# Side-chain replacements in a minibinder for DivK

The target was the polar-differentiation response regulator DivK from Myxococcota.

Target sequence: MDEPRPVLCVEDNDANFALIQLVLESTSLWKVARAIDVDDARLALEERRPDVILLDLDLPGISGLELARELKSSQRWREIPIVVVSASVMQQEHAQAREAGCEFFIEKPFDIEALRALVARAVEAPR

Starting binder sequence: PSDAERMKFYKEEANKILKKAQKVLKQAIKEGDQKKTQYAQAAVHAAKQIKRRKGNVDSAEEMLDILIKLYKMAIQ

Here is the predicted structure of the unmutated complex.
């Protein structure tokens, strides 16, 4: 069996993380690591390069939008697809993340099948 | 049982958990228990999605399993 592909989930909400992990790891295709804020995400990136990042924009301290901009401006990290996870009412942040180069968006609360399909699409998309 | 009977059963079970999760959510908010609030709210949302579901019956069963896990986390 091929090893599951690494996913980095940047999420401070325990229940949201638990849902994402349950949904993705149940397929045996993905192994989900957690970062609880932007600083934690930077450390996680140095430890293991993920194939996809799920990024909640509503993080404590430094906003997830700032991390998205940082990653997409970095020659080292810009090729890693980012799936932005956001509440439906955050239209301004959605537009700003798109301007930063994020192409994949899912609204909370999300559907199980939609999450799986979007993560697969993000990983398989041409650079 | 038929797919229609299975779907009805899953929706009925989701509704039972929804009522319980809503009570847990109200109490968690009053207590200021952030983690319990997060799990109870997630359970409420998952239950509502199952009740509205028009999709695959096997997917609904999987969603119910996840709902049960979220609810158990809320009441620990």
């Amino acid at each position: 069996m091929d090893e599951p592909r690494p996913v980095l989930c940047v999420e401070d909400n325990d229940a949201n993380f638990a849902l994402i992990q349950l949904v993705l790891e149940s397929t045996s295709l993905w192994k989900v690591a957690r970062a609880i804020d932007v600083d934690d995400a930077r450390l996680a990136l140095e430890e293991r390069r993920p194939d996809v990042i799920l990024l909640d924009l509503d993080l404590p301290g430094i906003s997830g939008l700032e991390l998205a901009r940082e990653l997409k401006s970095s020659q080292r990290w810009r090729e890693i697809p980012i799936v932005v996870v956001s509440a439906s009412v955050m239209q301004q942040e959605h537009a700003q993340a798109r301007e930063a180069g994020c192409e994949f968006f899912i609204e909370k609360p999300f559907d199980i099948e939609a999450l799986r399909a979007l993560v697969a699409r993000a990983v398989e998309a041409p650079r | 049982p038929s797919d229609a009977e299975r779907m009805k059963f899953y929706k009925e079970e989701a509704n039972k958990i929804l009522k319980k999760a809503q009570k847990v959510l109200k109490q968690a908010i009053k207590e200021g228990d952030q983690k319990k609030t997060q799990y109870a709210q997630a359970a409420v949302h998952a239950a509502k999605q199952i009740k509205r579901r028009k999709g695959n019956v096997d997917s609904a069963e999987e969603m119910l399993d996840i709902l049960i896990k979220l609810y158990k986390m809320a009441i620990q």

All structures here were computed, so every effect on binding is a prediction rather than a measurement.

## The binder's loop and its flanking helices

The R53->M mutant's predicted engagement with the target stayed about level with that of the starting design. R53, in a binder loop, had formed a salt bridge with target E113, whereas methionine found no lasting partner. The bridge apparently contributed little, perhaps because water competes well for such charges. The starting design remained the incumbent, the best design so far and the parent of the next mutant.

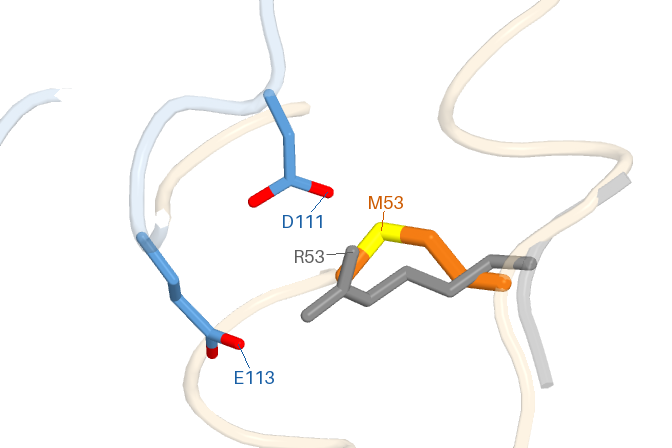
R53->M near target D111 and E113, with the old side chain in gray, the new one in orange and target residues in blue. Only one of the repeated predictions is pictured each time, with dashes for its possible hydrogen bonds; the text goes by what most predictions agree on, which may be fewer bonds.

Mutant E62->D, modeled against the target, showed a gain in affinity and became the incumbent. In binder helix 3, the shorter acid kept the salt bridge with target R116 but gave up a hydrogen bond to target S26. Elsewhere, binder L70 came to rest against target L22. Holding the charge on a shorter side chain may have let the helix settle more snugly.

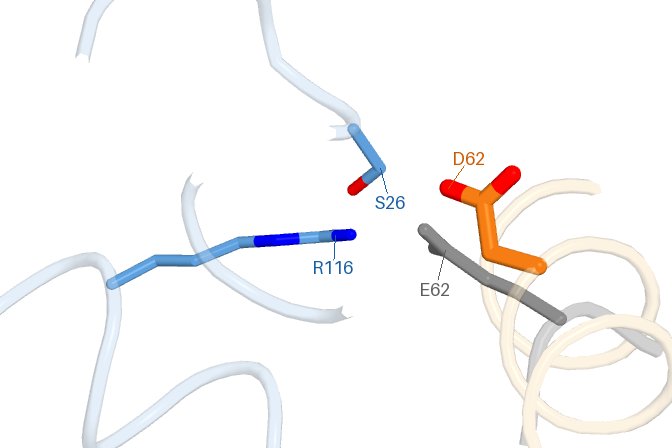
E62->D beside target S26 and R116.

The Y39->H mutant, set against the incumbent, was a weaker predicted binder. In binder helix 2, tyrosine had lain against target D14 and A15, while histidine reached only A15. The smaller, more polar ring probably covered this surface less well, and the replacement was dropped.

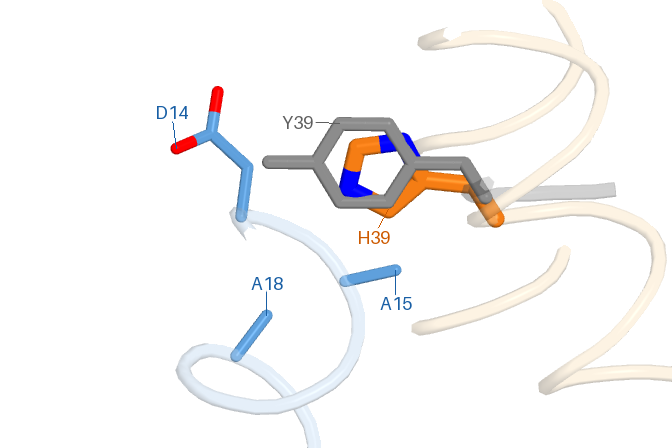
Y39->H with target D14, A15 and A18.

When Q49->I was introduced into the incumbent, predicted binding declined sharply. Q49, in binder helix 2, had hydrogen-bonded to the backbone of target F110, and the mutant could not be placed reliably on the target. Isoleucine's branched hydrocarbon side chain cannot make that bond, which suggested that the glutamine served as an anchor. Q49 was kept.

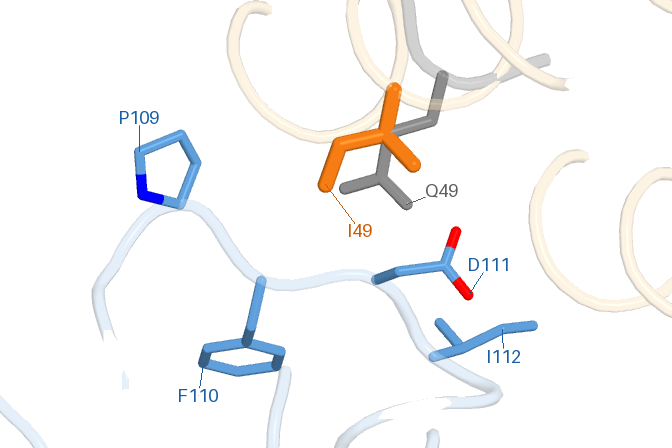
Q49->I alongside target P109, F110, D111 and I112.

Within the binder, the K35->T replacement decreased the expected affinity. The lysine had reached from helix 2 to form a salt bridge with target D14. Threonine is short and uncharged, so loss of that pairing was a plausible cause, although the mutant's position on the target was too uncertain to show its contacts. K35 stayed.

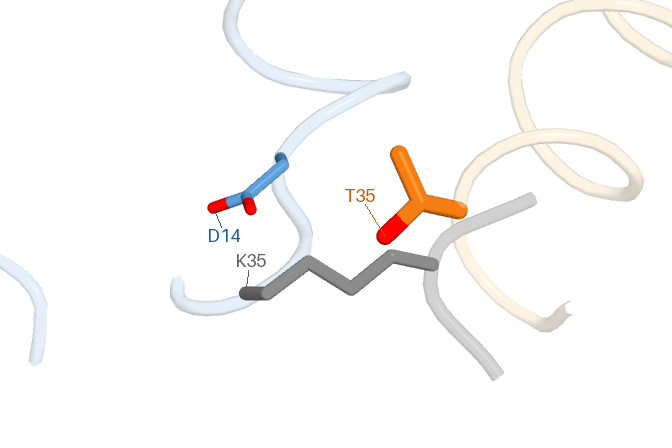
K35->T next to target D14.

## Binder helix 3 opposite target I112 and E113

The I66->V mutant's engagement with the target was predicted to fade. In the incumbent, I66 of helix 3 touched target L22, V23 and I112. Valine, one carbon smaller, retained L22 and V23 but no longer reached I112. It seemed to underfill this hydrophobic patch and was not carried forward.

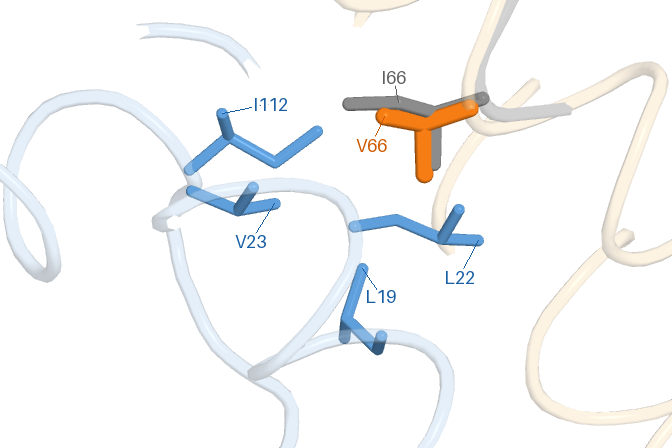
I66->V among target L19, L22, V23 and I112.

Mutant M63->K showed a large loss in computed affinity. M63, in binder helix 3, had rested on target I112, and with lysine no dependable bound arrangement emerged. Both side chains are long and flexible, so the likely problem was the cost of pressing a charge against a hydrophobic partner. The incumbent kept its methionine.

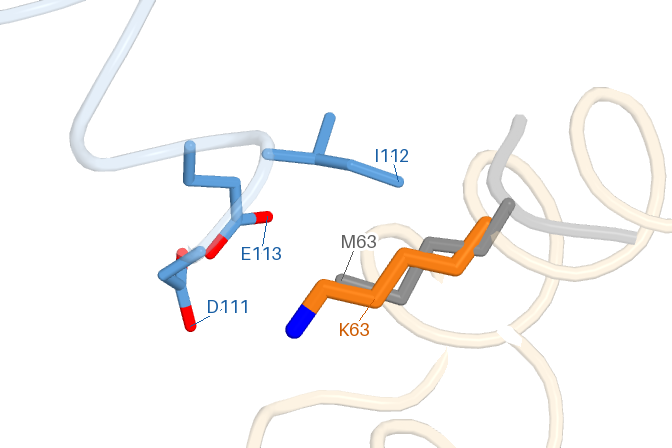
M63->K near target D111, I112 and E113.

Compared with the incumbent, the S59->R mutant was predicted to be a far weaker binder. S59, in binder helix 3, had donated a hydrogen bond to target E113. Arginine could in principle pair with that acid, yet the model gave no trustworthy complex. Its long, charged side chain may have been hard to accommodate close to target R116, though no contacts were available to confirm this. The replacement was discarded.

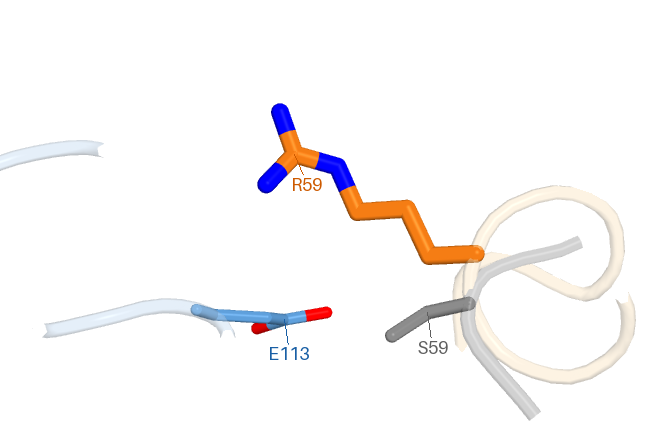
S59->R opposite target E113.

## Binder helices 2 and 3 on the target's helical surface

With Y39->F introduced, modeled binding improved, and the mutant became the incumbent. The ring in binder helix 2 still lay against target D14 and A15 and now also met A18. Removing the hydroxyl preserved the aromatic surface while making it less polar, which probably suited the methyl groups of the two alanines.

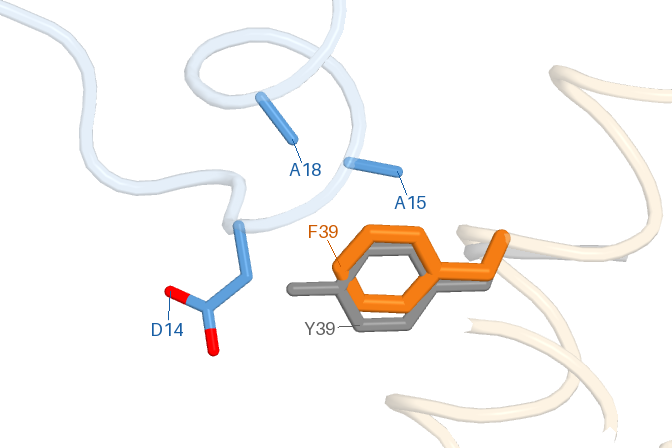
Y39->F facing target D14, A15 and A18.

The S59->L replacement greatly increased the binder's predicted affinity and was carried forward. Leucine in helix 3 lost serine's hydrogen bond to target E113 but still leaned on that residue. Binder Q49 gained packing against target D111 and I112, and binder R52 formed a salt bridge with D111. Meanwhile, binder Q38 lost its packing against target N13 and its bond to the backbone of target D14, and binder I66 parted from target I112.

The serine's hydrogen bond was evidently dispensable. Leucine may have fitted the nonpolar stem of target E113 better and favored closer seating against the adjacent target loop.

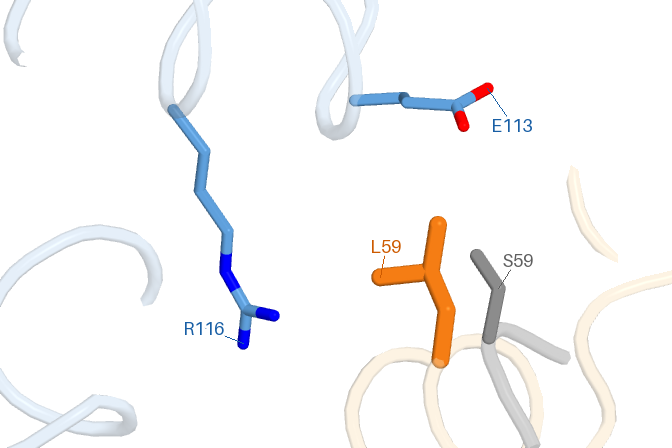
S59->L with target E113 and R116.

The I66->Y mutant's predicted engagement with the target fell steeply. Isoleucine in binder helix 3 had nestled against target L22 and V23, whereas the tyrosine mutant had no well-defined binding position. A large, rigid ring with a polar tip was probably more than this space could accept. I66 was retained.

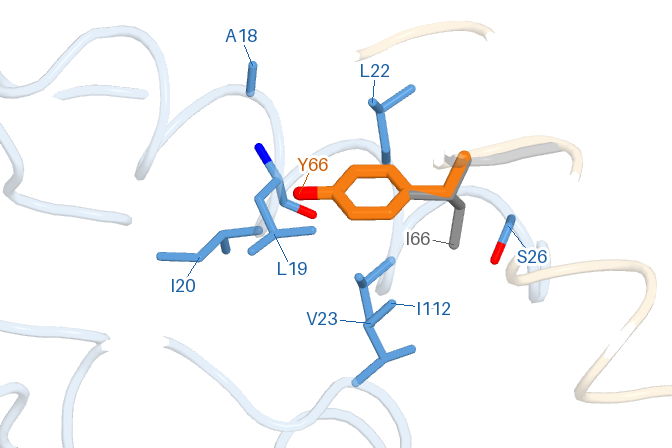
I66->Y, with the mutant laid onto the earlier design's pose, among target residues including L19, L22, V23 and I112.

## The target surface from N13 to V23

Mutant Q38->D registered a gain in predicted affinity and took over as the incumbent. By this stage, Q38 in binder helix 2 only grazed target N13, D14 and A15. Aspartate formed a hydrogen bond to N13, so a short acceptor with a definite partner appeared to be worth more than a longer, loosely engaged amide, even with the acidic target D14 nearby.

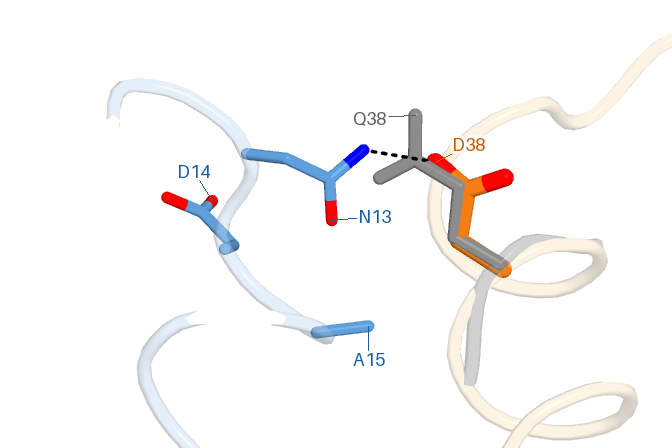
Q38->D beside target N13, D14 and A15.

The F39->K mutant, set against the incumbent, was a much weaker binder in the model. Phenylalanine in binder helix 2 had covered target D14, A15 and A18, but lysine merely brushed A15 and made no salt bridge with D14. Binder D62 also lost its packing against target R116. This spot seemed to reward nonpolar coverage more than a complementary charge, and F39 stayed.

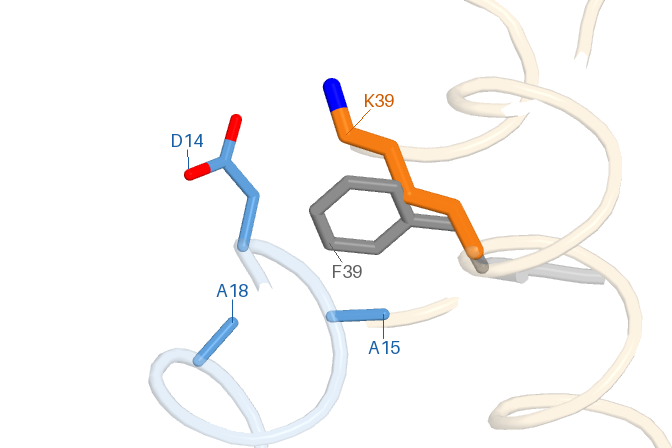
F39->K near target D14, A15 and A18.

When K35->R was introduced, predicted binding held roughly steady. Arginine in binder helix 2 formed a salt bridge with target D14, just as lysine had. Together with the threonine result, this suggested that reach and positive charge mattered more than the shape of the charged group. The incumbent kept K35.

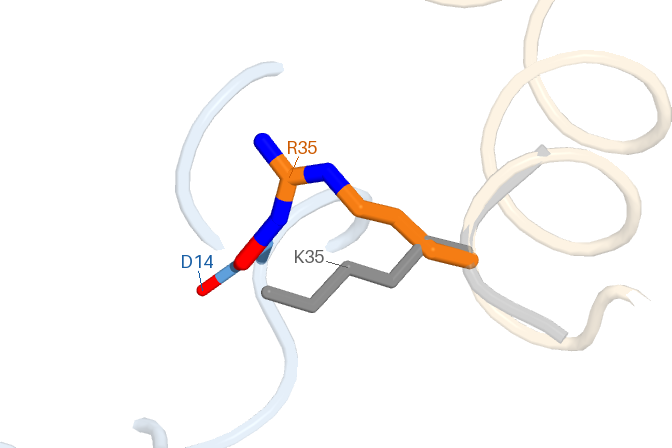
K35->R opposite target D14.

In binder helix 3, the I66->K replacement greatly decreased the computed affinity. Lysine still touched target L22 but left V23 and hydrogen-bonded to the backbone of target E25, and the binder shifted on the target. Binder F39, L59 and D62 lost their packing against target A18, E113 and R116, respectively. D62 now met target S26, while binder R53 came close to the like charge of target R116. The lysine's need for a polar partner may have drawn the interface out of register, and it was not adopted.

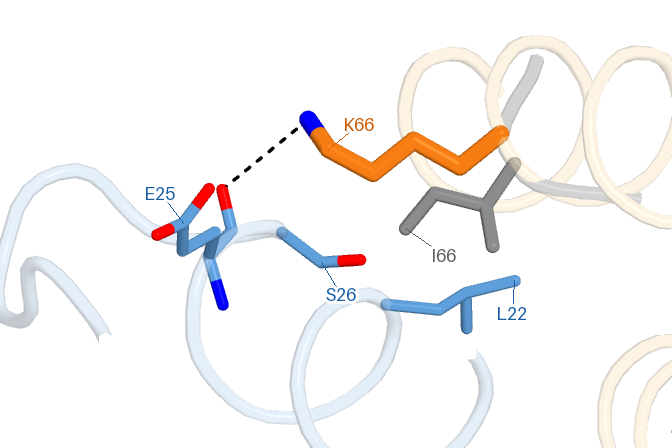
I66->K, with the old binder laid onto the new pose, near target L22, E25 and S26.

The F39->N mutant's engagement with the target was expected to weaken drastically. The ring in binder helix 2 had spanned target D14, A15 and A18, and with asparagine the model settled on no convincing placement. A small polar amide probably could not supply the same broad contact, in keeping with the histidine and lysine results. F39 was kept.

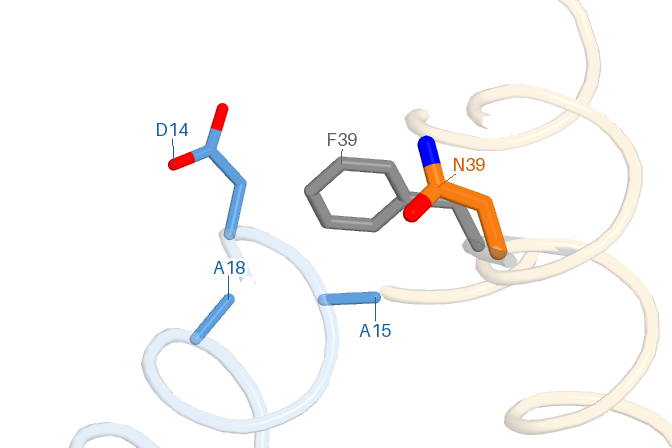
F39->N with target D14, A15 and A18.

Mutant D38->M, modeled against the target, showed a large loss in affinity. Methionine in binder helix 2 exchanged the hydrogen bond to target N13 for packing against target A15 and N16. Binder H45 gained a hydrogen bond to target D111, and binder I66 regained target I112. However, binder F39 lost contact with target D14, and binder Q49 lost both its bond to the target F110 backbone and its packing against I112. The added contacts apparently could not make up for the disturbed anchors, and D38 stayed.

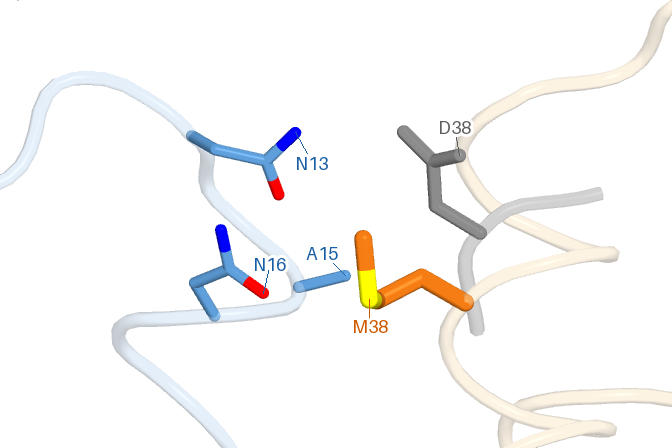
D38->M beside target N13, A15 and N16.

## The whole interface

The best design of the series carried Q38->D/Y39->F/S59->L/E62->D. It was predicted to bind far better than the starting design, and its interface was modeled with confidence.

Final binder sequence: PSDAERMKFYKEEANKILKKAQKVLKQAIKEGDQKKTDFAQAAVHAAKQIKRRKGNVDLAEDMLDILIKLYKMAIQ

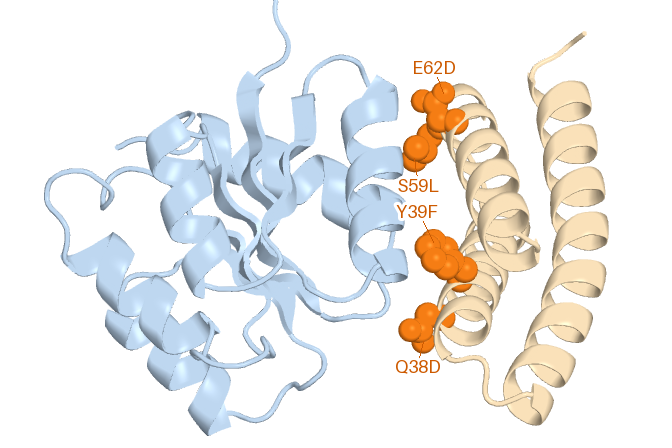
The final complex, with the target in pale blue, the binder in pale orange and the side chains of Q38->D/Y39->F/S59->L/E62->D as orange spheres.

On binder helix 3, the predictions favored a hydrophobic face of closely matched size. It comprised leucine at 59 against target E113 and R116, methionine at 63 against target I112, and isoleucine at 66 against target L22 and V23. Leucine at 59 gave the largest single predicted gain, despite its charged neighbors. At binder position 62, aspartate was preferred to glutamate as the partner for target R116.

On binder helix 2, they favored a nonpolar aromatic ring at 39 over target D14, A15 and A18, flanked by specific polar contacts. These came from lysine or arginine at 35 for target D14, aspartate at 38 for target N13, and glutamine at 49 for the backbone of target F110 and I112. The salt bridge from binder R53 appeared optional. Binder H45, K69, L70 and M73 also touched the target but were never varied, so their preferences remained unknown.

The predictions argued against lysine at binder positions 39, 63 and 66, arginine at 59, and histidine or asparagine at 39. They also disfavored shrinking 66 to valine or enlarging it to tyrosine, and giving up the polar contacts at 35, 38 and 49 for threonine, methionine and isoleucine, respectively.